# Designing a minibinder against a Moniliophthora roreri serine protease inhibitor

A site made mostly of loops poses a mixed chemical problem. Its nonpolar side chains sit beside exposed backbone groups and charged residues, so a binder must cover the greasy parts while leaving the polar ones with partners or access to water. The target here, a serine protease inhibitor from Moniliophthora roreri, presents such a site to a 94-residue minibinder. However plausible they look, all the structures and binding effects below are computed predictions, not measurements.

Target sequence: MSLKPGLYYIQNRRRYIGSSGEEPPNAQRVIVLPDGVRAPRWLVEKLDDDRYIIKVEEPDGSHASAATVDDKIFVRVEKSEAWHIIPDERGGKDSYVIASADERYKGWVAPEEPEDQILYRLLIVGPSFPPFYPPNETFQFLPVPRE

Starting binder: GPLPSIDEERFRRLAERIAAELSPDARLRLRPAYAVVDLGDAAINLDAGDPGTVRAIVWPDDRPPVVLENENGSPFFPLDDADRVVRLVRRALQ

Folding the sequences together gives this model.
Amino acid sequence: MSLKPGLYYIQNRRRYIGSSGEEPPNAQRVIVLPDGVRAPRWLVEKLDDDRYIIKVEEPDGSHASAATVDDKIFVRVEKSEAWHIIPDERGGKDSYVIASADERYKGWVAPEEPEDQILYRLLIVGPSFPPFYPPNETFQFLPVPRE
Amino acid sequence: GPLPSIDEERFRRLAERIAAELSPDARLRLRPAYAVVDLGDAAINLDAGDPGTVRAIVWPDDRPPVVLENENGSPFFPLDDADRVVRLVRRALQ
Repeated sequence: MSLKPGLYYIQNRRRYIGSSGEEPPNAQRVIVLPDGVRAPRWLVEKLDDDRYIIKVEEPDGSHASAATVDDKIFVRVEKSEAWHIIPDERGGKDSYVIASADERYKGWVAPEEPEDQILYRLLIVGPSFPPFYPPNETFQFLPVPRE
Repeated sequence: GPLPSIDEERFRRLAERIAAELSPDARLRLRPAYAVVDLGDAAINLDAGDPGTVRAIVWPDDRPPVVLENENGSPFFPLDDADRVVRLVRRALQ
């Protein structure tokens, strides 16, 4: 089932994903957050039936969009890229693969260690029907509760 | 930019040909841009690639998967080149 536009927390293997906060505001690394760090909200916007913009909400309320630089995922203020957010059918209702709308089979790959940056790599698919995706390629989009 | 359209008919024909050439007992399962050729002790993923291409990943039961590559290191093969894909699958399964 396709992801509805809205606000989400994003996790990989139960760890939250966010921006590093240590680079200039216009281009921050997207990282696996260490335990105990407050997770940011991510605004997911739909461009059309198949494509999304994924934005992190900064502490000042502004948004920065996920984009690729040098095979790594950053969030940038003045530039956005389009993504496919593909249901991971075997991983449950909240699990997705984030793939480039511009380069087939490339997308988000979580590193093994906290504080390391999300990579932009060739995605691997496993030989099941429906497909299996390695855990480092799946991301859980958890809806933000309404207040 | 947007990705080019997938040629679903050529992809289907390629997947069917690869399955038939690998084994009379191969089980093929298809979607418009994705296929699994199940050989019992190994499986092959086929994905429609950039315009007119396919990617193949070989999954042996007993060792890590192999993303097939041409001589230039590209994982994309022409949709009319089933013979090369089959040859490389066989080599990966040795």

In the starting model, the binder's strands meet the target loop running from Leu123 to Pro131, while its loops reach target Arg104 and Tyr105. Each design is made from, and compared with, the baseline, meaning the best binder up to that point.

## 1. Asp50Glu

Engineered into the baseline, the Asp50Glu edit is predicted to preserve binding to the target. In a binder loop, Asp50 grazes target Arg104, whereas the longer Glu50 grazes target Asp102. Neither acid is closely engaged, which may be why length matters little. The baseline keeps Asp50.

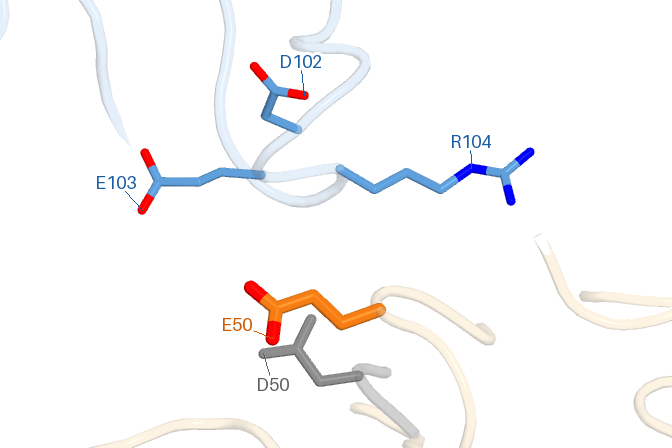
Binder edit Asp50Glu, with the old side chain in gray, the new one in orange, and target Asp102, Glu103 and Arg104 in blue. Throughout, dashed lines are the polar contacts of just the one model drawn; the discussion ignores those that don't recur across predictions.

## 2. Asn45Ser

Asn45Ser is expected to leave the strength of the complex about unchanged. On the binder's third strand, Asn45 lies against target Val125 and Pro127 and hydrogen-bonds to the Gly126 backbone. Serine bonds to the target's Val125 backbone instead, perhaps offsetting the backbone bonds that binder Tyr34 and Trp59 lose. The edit is not kept.

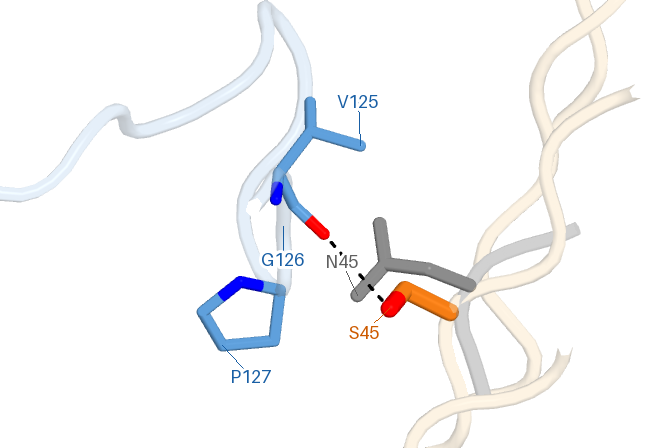
Asn45Ser beside target Val125, Gly126 and Pro127.

## 3. Arg31Lys

The predicted outcome of Arg31Lys is a loss of binding. On the binder's first strand, Arg31 rests against target Phe129 and forms a salt bridge with target Glu89. Lysine keeps the ring contact but loses the bridge despite its positive charge, possibly because its reach is shorter. Binder Asp47 also loses its backbone hydrogen bond to target Tyr105. Arg31 stays.

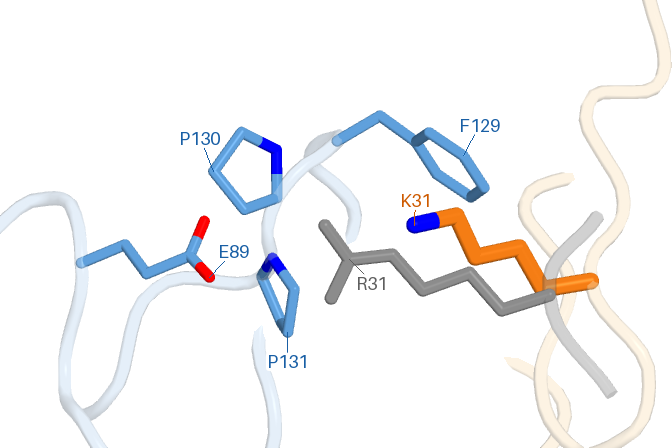
Arg31Lys with target Glu89, Phe129, Pro130 and Pro131.

## 4. Arg31Trp

Built into the baseline, Arg31Trp greatly loosens predicted binding. Tryptophan cannot form arginine's salt bridge with target Glu89, and its rigid bulk may fit poorly beside target Phe129. This design cannot be placed reliably on the target, so its contacts are unknown. It is discarded.

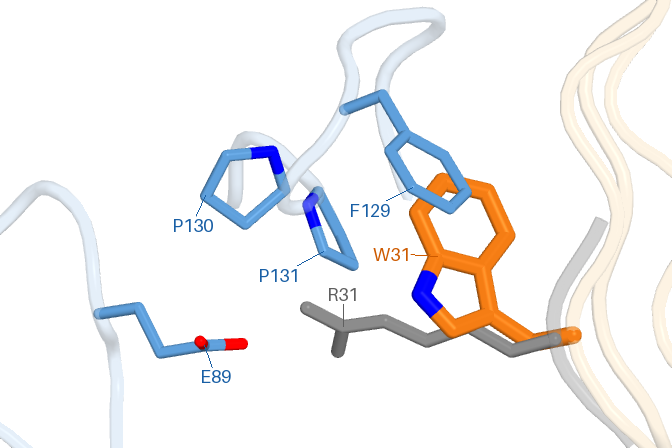
Arg31Trp laid onto the baseline's pose, near target Glu89 and Phe129.

## 5. Tyr34Trp

Tyr34Trp is expected to weaken the complex severely. On the binder's second strand, Tyr34 nestles among target Val125, Phe129 and Pro131 and hydrogen-bonds to the backbone of Gly126 and Ser128. The larger indole may not fit this bend in the loop, though there is no dependable model of the new complex to confirm it. Tyr34 stays.

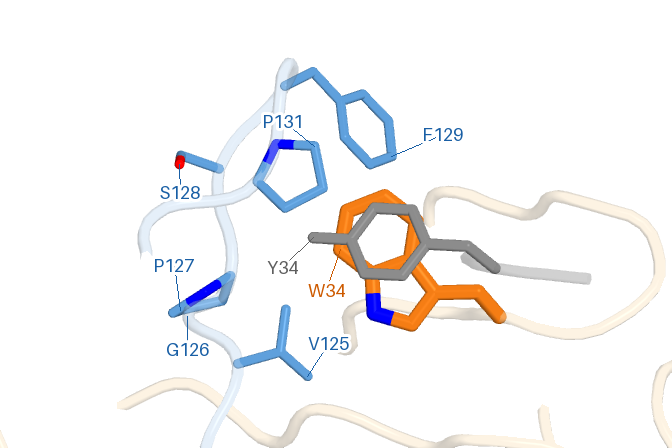
Tyr34Trp with target Val125 through Phe129, and Pro131.

## 6. Arg29Tyr, Val36Ala and Asp50Asn

The computed outcome of Arg29Tyr, Val36Ala and Asp50Asn together is a loss of binding. In the baseline, binder strand residues Arg29 and Val36 touch target Phe129 and Pro127 respectively, and binder Asp50 skims target Arg104. Alanine might leave the proline less covered, but the new arrangement is uncertain and no single edit can be blamed. None is kept.

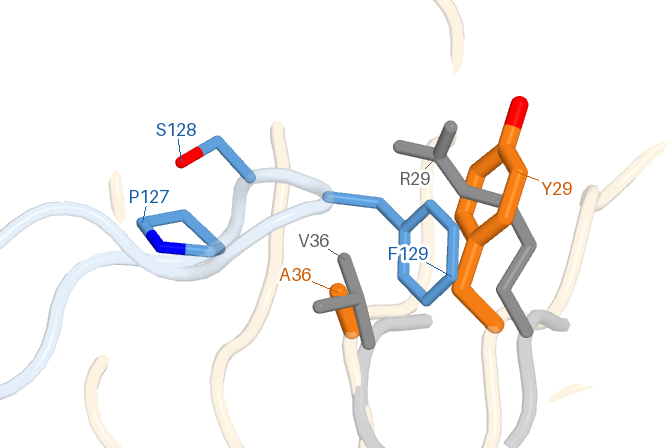
Val36Ala and Arg29Tyr near target Pro127, Ser128 and Phe129.

## 7. Pro65Tyr

Engineered into the baseline, Pro65Tyr is predicted to tighten binding greatly. Pro65, in a binder loop, has no lasting contact with the target, whereas tyrosine reaches target Ile124. Covering that nonpolar side chain with a ring is a plausible source of the gain. Binder Asn45 also shifts its hydrogen bond from the backbone of target Gly126 to that of Val125, where binder Trp59 loses its own. This design becomes the baseline.

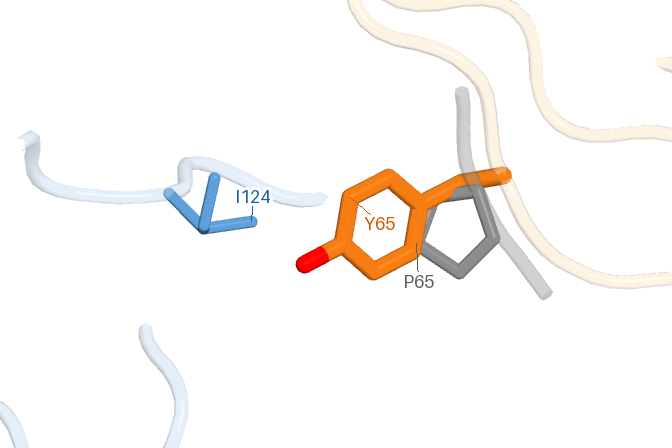
Pro65Tyr beside target Ile124.

## 8. Leu30Glu, Val36Ile and Asn45His

Together, Leu30Glu, Val36Ile and Asn45His are expected to weaken the complex. Binder position 30 only brushes target Phe129, before and after. The larger Ile36 extends its contact from target Pro127 to Ser128 and Phe129, while His45 leans on target Val125 without asparagine's backbone bond. The binder also loses the Arg31 salt bridge and the bond from Tyr34 to target Gly126. These polar losses may outweigh the added contact, although the edits cannot be judged separately. All are dropped.

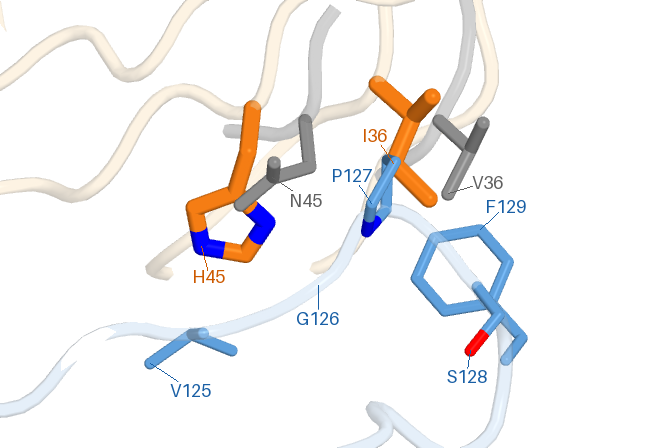
Val36Ile and Asn45His along target Val125 through Phe129.

## 9. Arg31Glu, Tyr34Phe and Gly49Val

The modelled outcome of Arg31Glu, Tyr34Phe and Gly49Val is no real change in binding. Binder Glu31 still touches target Phe129 but has no salt bridge. Binder Phe34 retains tyrosine's nonpolar contacts and, lacking the hydroxyl, loses its hydrogen bonds. In the binder loop, Val49 lies against target Tyr105, and its backbone bond moves from that residue to target Arg104. Either valine compensates or the lost polar contacts matter little in this setting. The baseline stands.

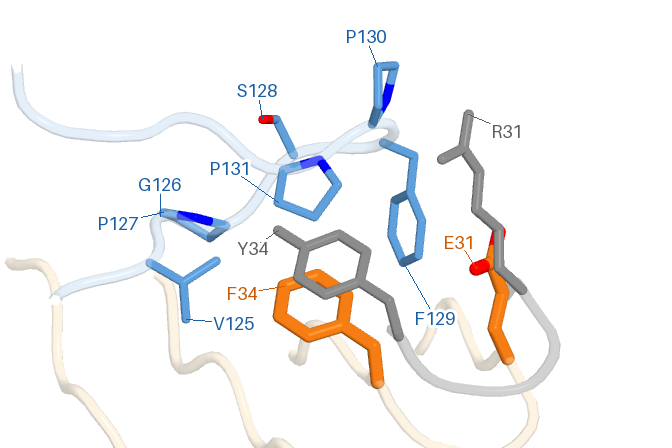
Tyr34Phe and Arg31Glu along target Val125 through Pro131.

## 10. Tyr34Trp

Introduced into the baseline that now carries Tyr65, Tyr34Trp loosens predicted binding. Tryptophan still meets target Phe129 and Pro131, but gives up Val125 and the bonds to the target backbone. Binder Arg31 loses its salt bridge, and binder Asn45 and Asp47 lose hydrogen bonds, suggesting that the larger ring disturbs the wider interface. Tyr34 stays.

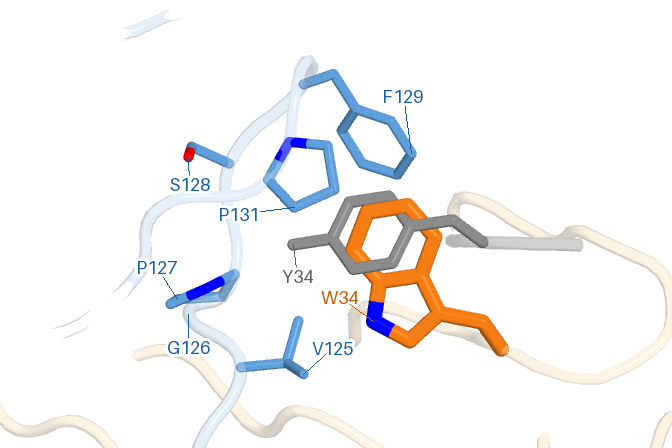
Tyr34Trp among target Val125, Gly126, Ser128, Phe129 and Pro131.

## 11. Asn45Ser

On the Tyr65 baseline, Asn45Ser is expected to leave the complex about as stable as before. Serine keeps asparagine's hydrogen bond to the target's Val125 backbone but no longer touches Pro127. As in design 2, a small polar side chain seems sufficient here. The baseline retains Asn45.

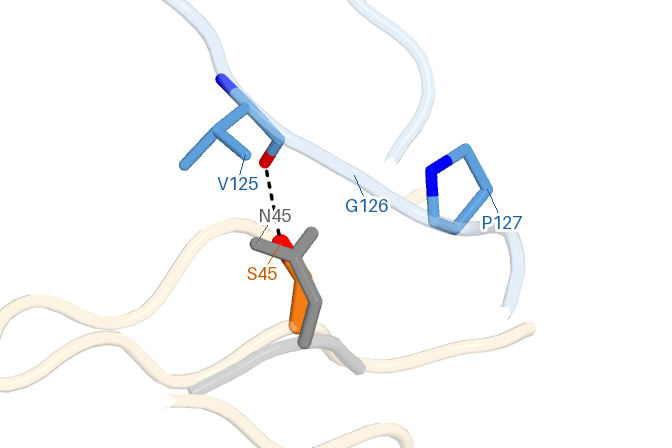
Asn45Ser next to target Val125, Gly126 and Pro127.

## 12. Tyr34Leu, Arg55Trp and Trp59Met

The predicted outcome of Tyr34Leu, Arg55Trp and Trp59Met is a large loss of binding. Besides removing the binder's Tyr34 ring, the edits alter its fourth strand. There Arg55 contacts target Tyr105 and bonds to the Leu123 backbone, while Trp59 covers target Ile124, Gly126 and Pro127. Replacing so much of the contact surface probably spoils the fit, but no trustworthy structure shows how or which edit matters. None is carried forward.

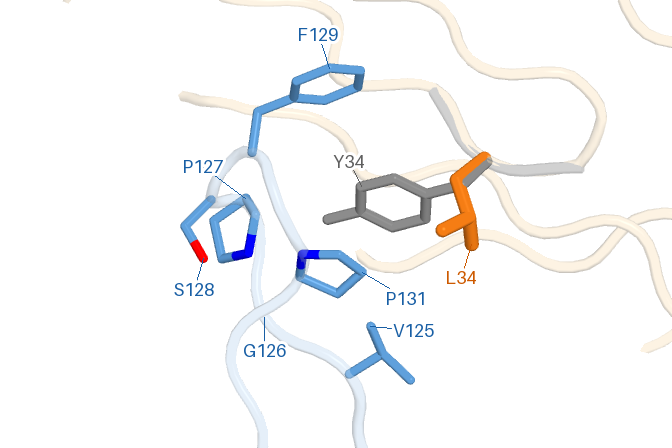
Tyr34Leu laid onto the baseline's pose, near target Val125, Phe129 and Pro131.

## 13. Phe76Leu

Engineered into the baseline, Phe76Leu tightens computed binding. Both side chains reach from a binder loop to target Tyr105. Leucine is smaller yet still nonpolar and may sit more comfortably against the ring, but the unchanged contacts do not explain the gain. Leu76 joins Tyr65 in the baseline.

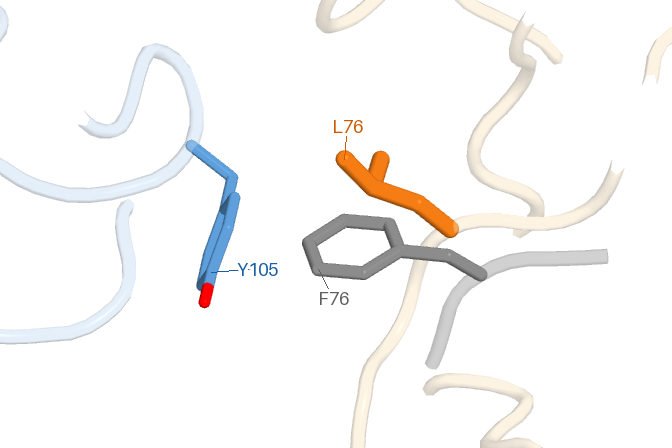
Phe76Leu beside target Tyr105.

## 14. Asn45Ile

Asn45Ile is expected to weaken the complex sharply. Binder Asn45 touches target Pro127 and hydrogen-bonds to the Val125 backbone, a bond that isoleucine's side chain cannot make. A backbone group may be left without a partner, though the position of this design on the target is unresolved. The edit is dropped.

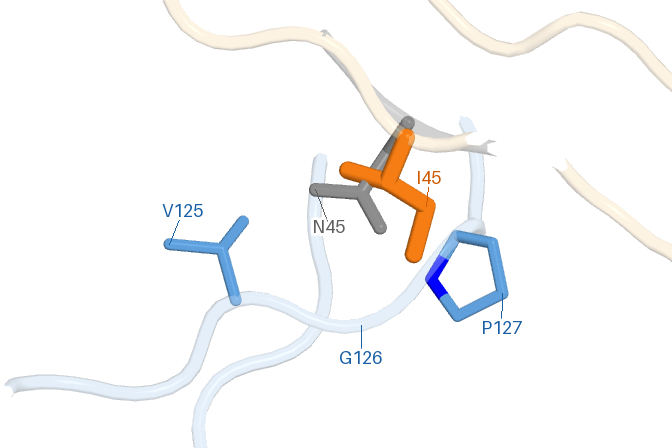
Asn45Ile laid onto the baseline's pose, with target Val125, Gly126 and Pro127.

## 15. Asn45Thr, Gly49Asn and Tyr65Pro

The predicted outcome of Asn45Thr, Gly49Asn and Tyr65Pro is a gain in binding. Binder Thr45, with both a hydroxyl and a methyl group, keeps the bond to target Val125 and touches Gly126 as well as Pro127. Binder Asn49 settles against target Arg104, which glycine only grazes. Binder Asp50 now contacts that arginine too and bonds to the target's Tyr105 backbone, while binder Trp59 regains its bond to target Val125.

Restoring Pro65 gives up tyrosine's contact with target Ile124. The new contacts apparently more than repay this, although no edit can be credited alone. The whole set enters the baseline.

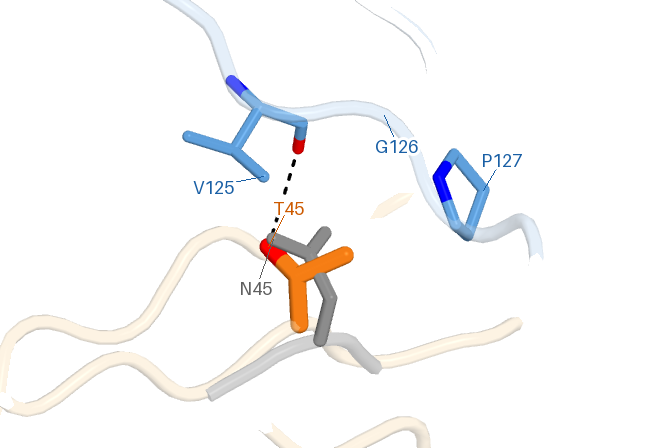
Asn45Thr beside target Val125, Gly126 and Pro127.

## 16. Asp7Ser

Built into the baseline, Asp7Ser is predicted to loosen binding. Position 7 lies in the binder's first helix, and neither residue consistently touches the target, so the contacts offer no explanation. Asp7 stays.

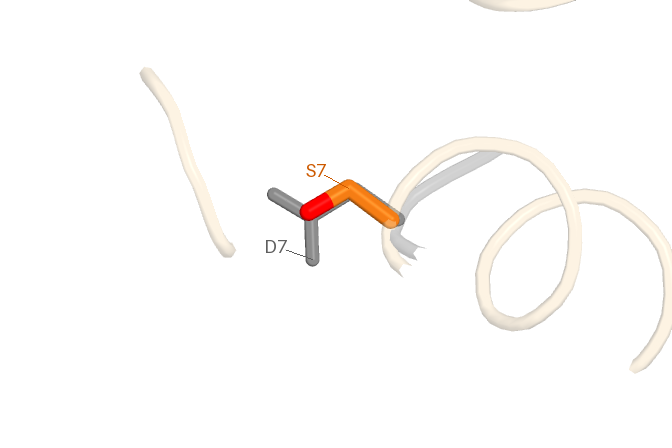
Asp7Ser, with no target residue close enough to be drawn.

## 17. Leu76Glu

Leu76Glu is expected to weaken the complex greatly. Glutamate still lies against target Tyr105, but shielding a carboxylate from water there is probably costly. Binder Asp50 also loses its contacts with target Arg104 and Tyr105. The baseline keeps Leu76.

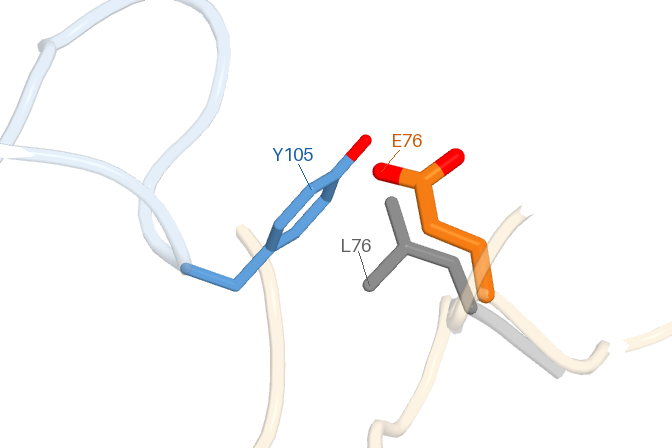
Leu76Glu beside target Tyr105.

## The best design and what the target wants

Design 15 is the best overall and is predicted to bind far better than the starting binder. It differs from the start by Asn45Thr, Gly49Asn and Phe76Leu.

Final binder: GPLPSIDEERFRRLAERIAAELSPDARLRLRPAYAVVDLGDAAITLDANDPGTVRAIVWPDDRPPVVLENENGSPLFPLDDADRVVRLVRRALQ

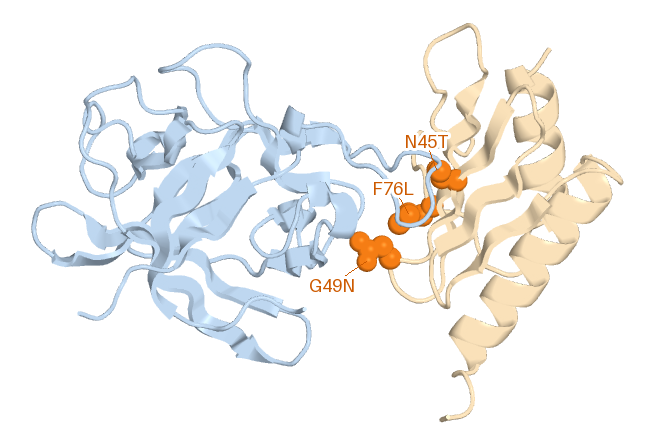
The whole final complex, with the target in pale blue, the binder in pale orange and the side chains that differ from the start as orange spheres.

The predictions favor a binder that covers the nonpolar parts of the target's Leu123 to Pro131 loop while hydrogen-bonding to its backbone. Binder Tyr34, Thr45 and Trp59 do both jobs. Around them, binder Val36 and Ala43 meet target Pro127, and binder Arg29 and Arg31 meet target Phe129. Arginine at 31 also pairs with target Glu89 and fares better than lysine or tryptophan, although a combined design with Glu31 and Phe34 holds level without that bridge or the tyrosine hydroxyl.

Binder position 34 appears to suit a ring the size of tyrosine's, and position 45 a small hydrogen-bonding side chain such as threonine, asparagine or serine. Tyrosine at binder position 65 gives a large predicted gain beside target Ile124, though the best design does without it. At target Arg104 and Tyr105, the interface is carried by binder Asn49, Asp50, Arg55, Pro75 and a nonpolar residue at 76, where leucine is preferred to phenylalanine.

The predictions argue against tryptophan at binder positions 31 and 34, isoleucine at 45, glutamate at 76 and the combination of Leu34, Trp55 and Met59. They also favor keeping binder Asp7 over serine, even though it makes no steady contact with the target.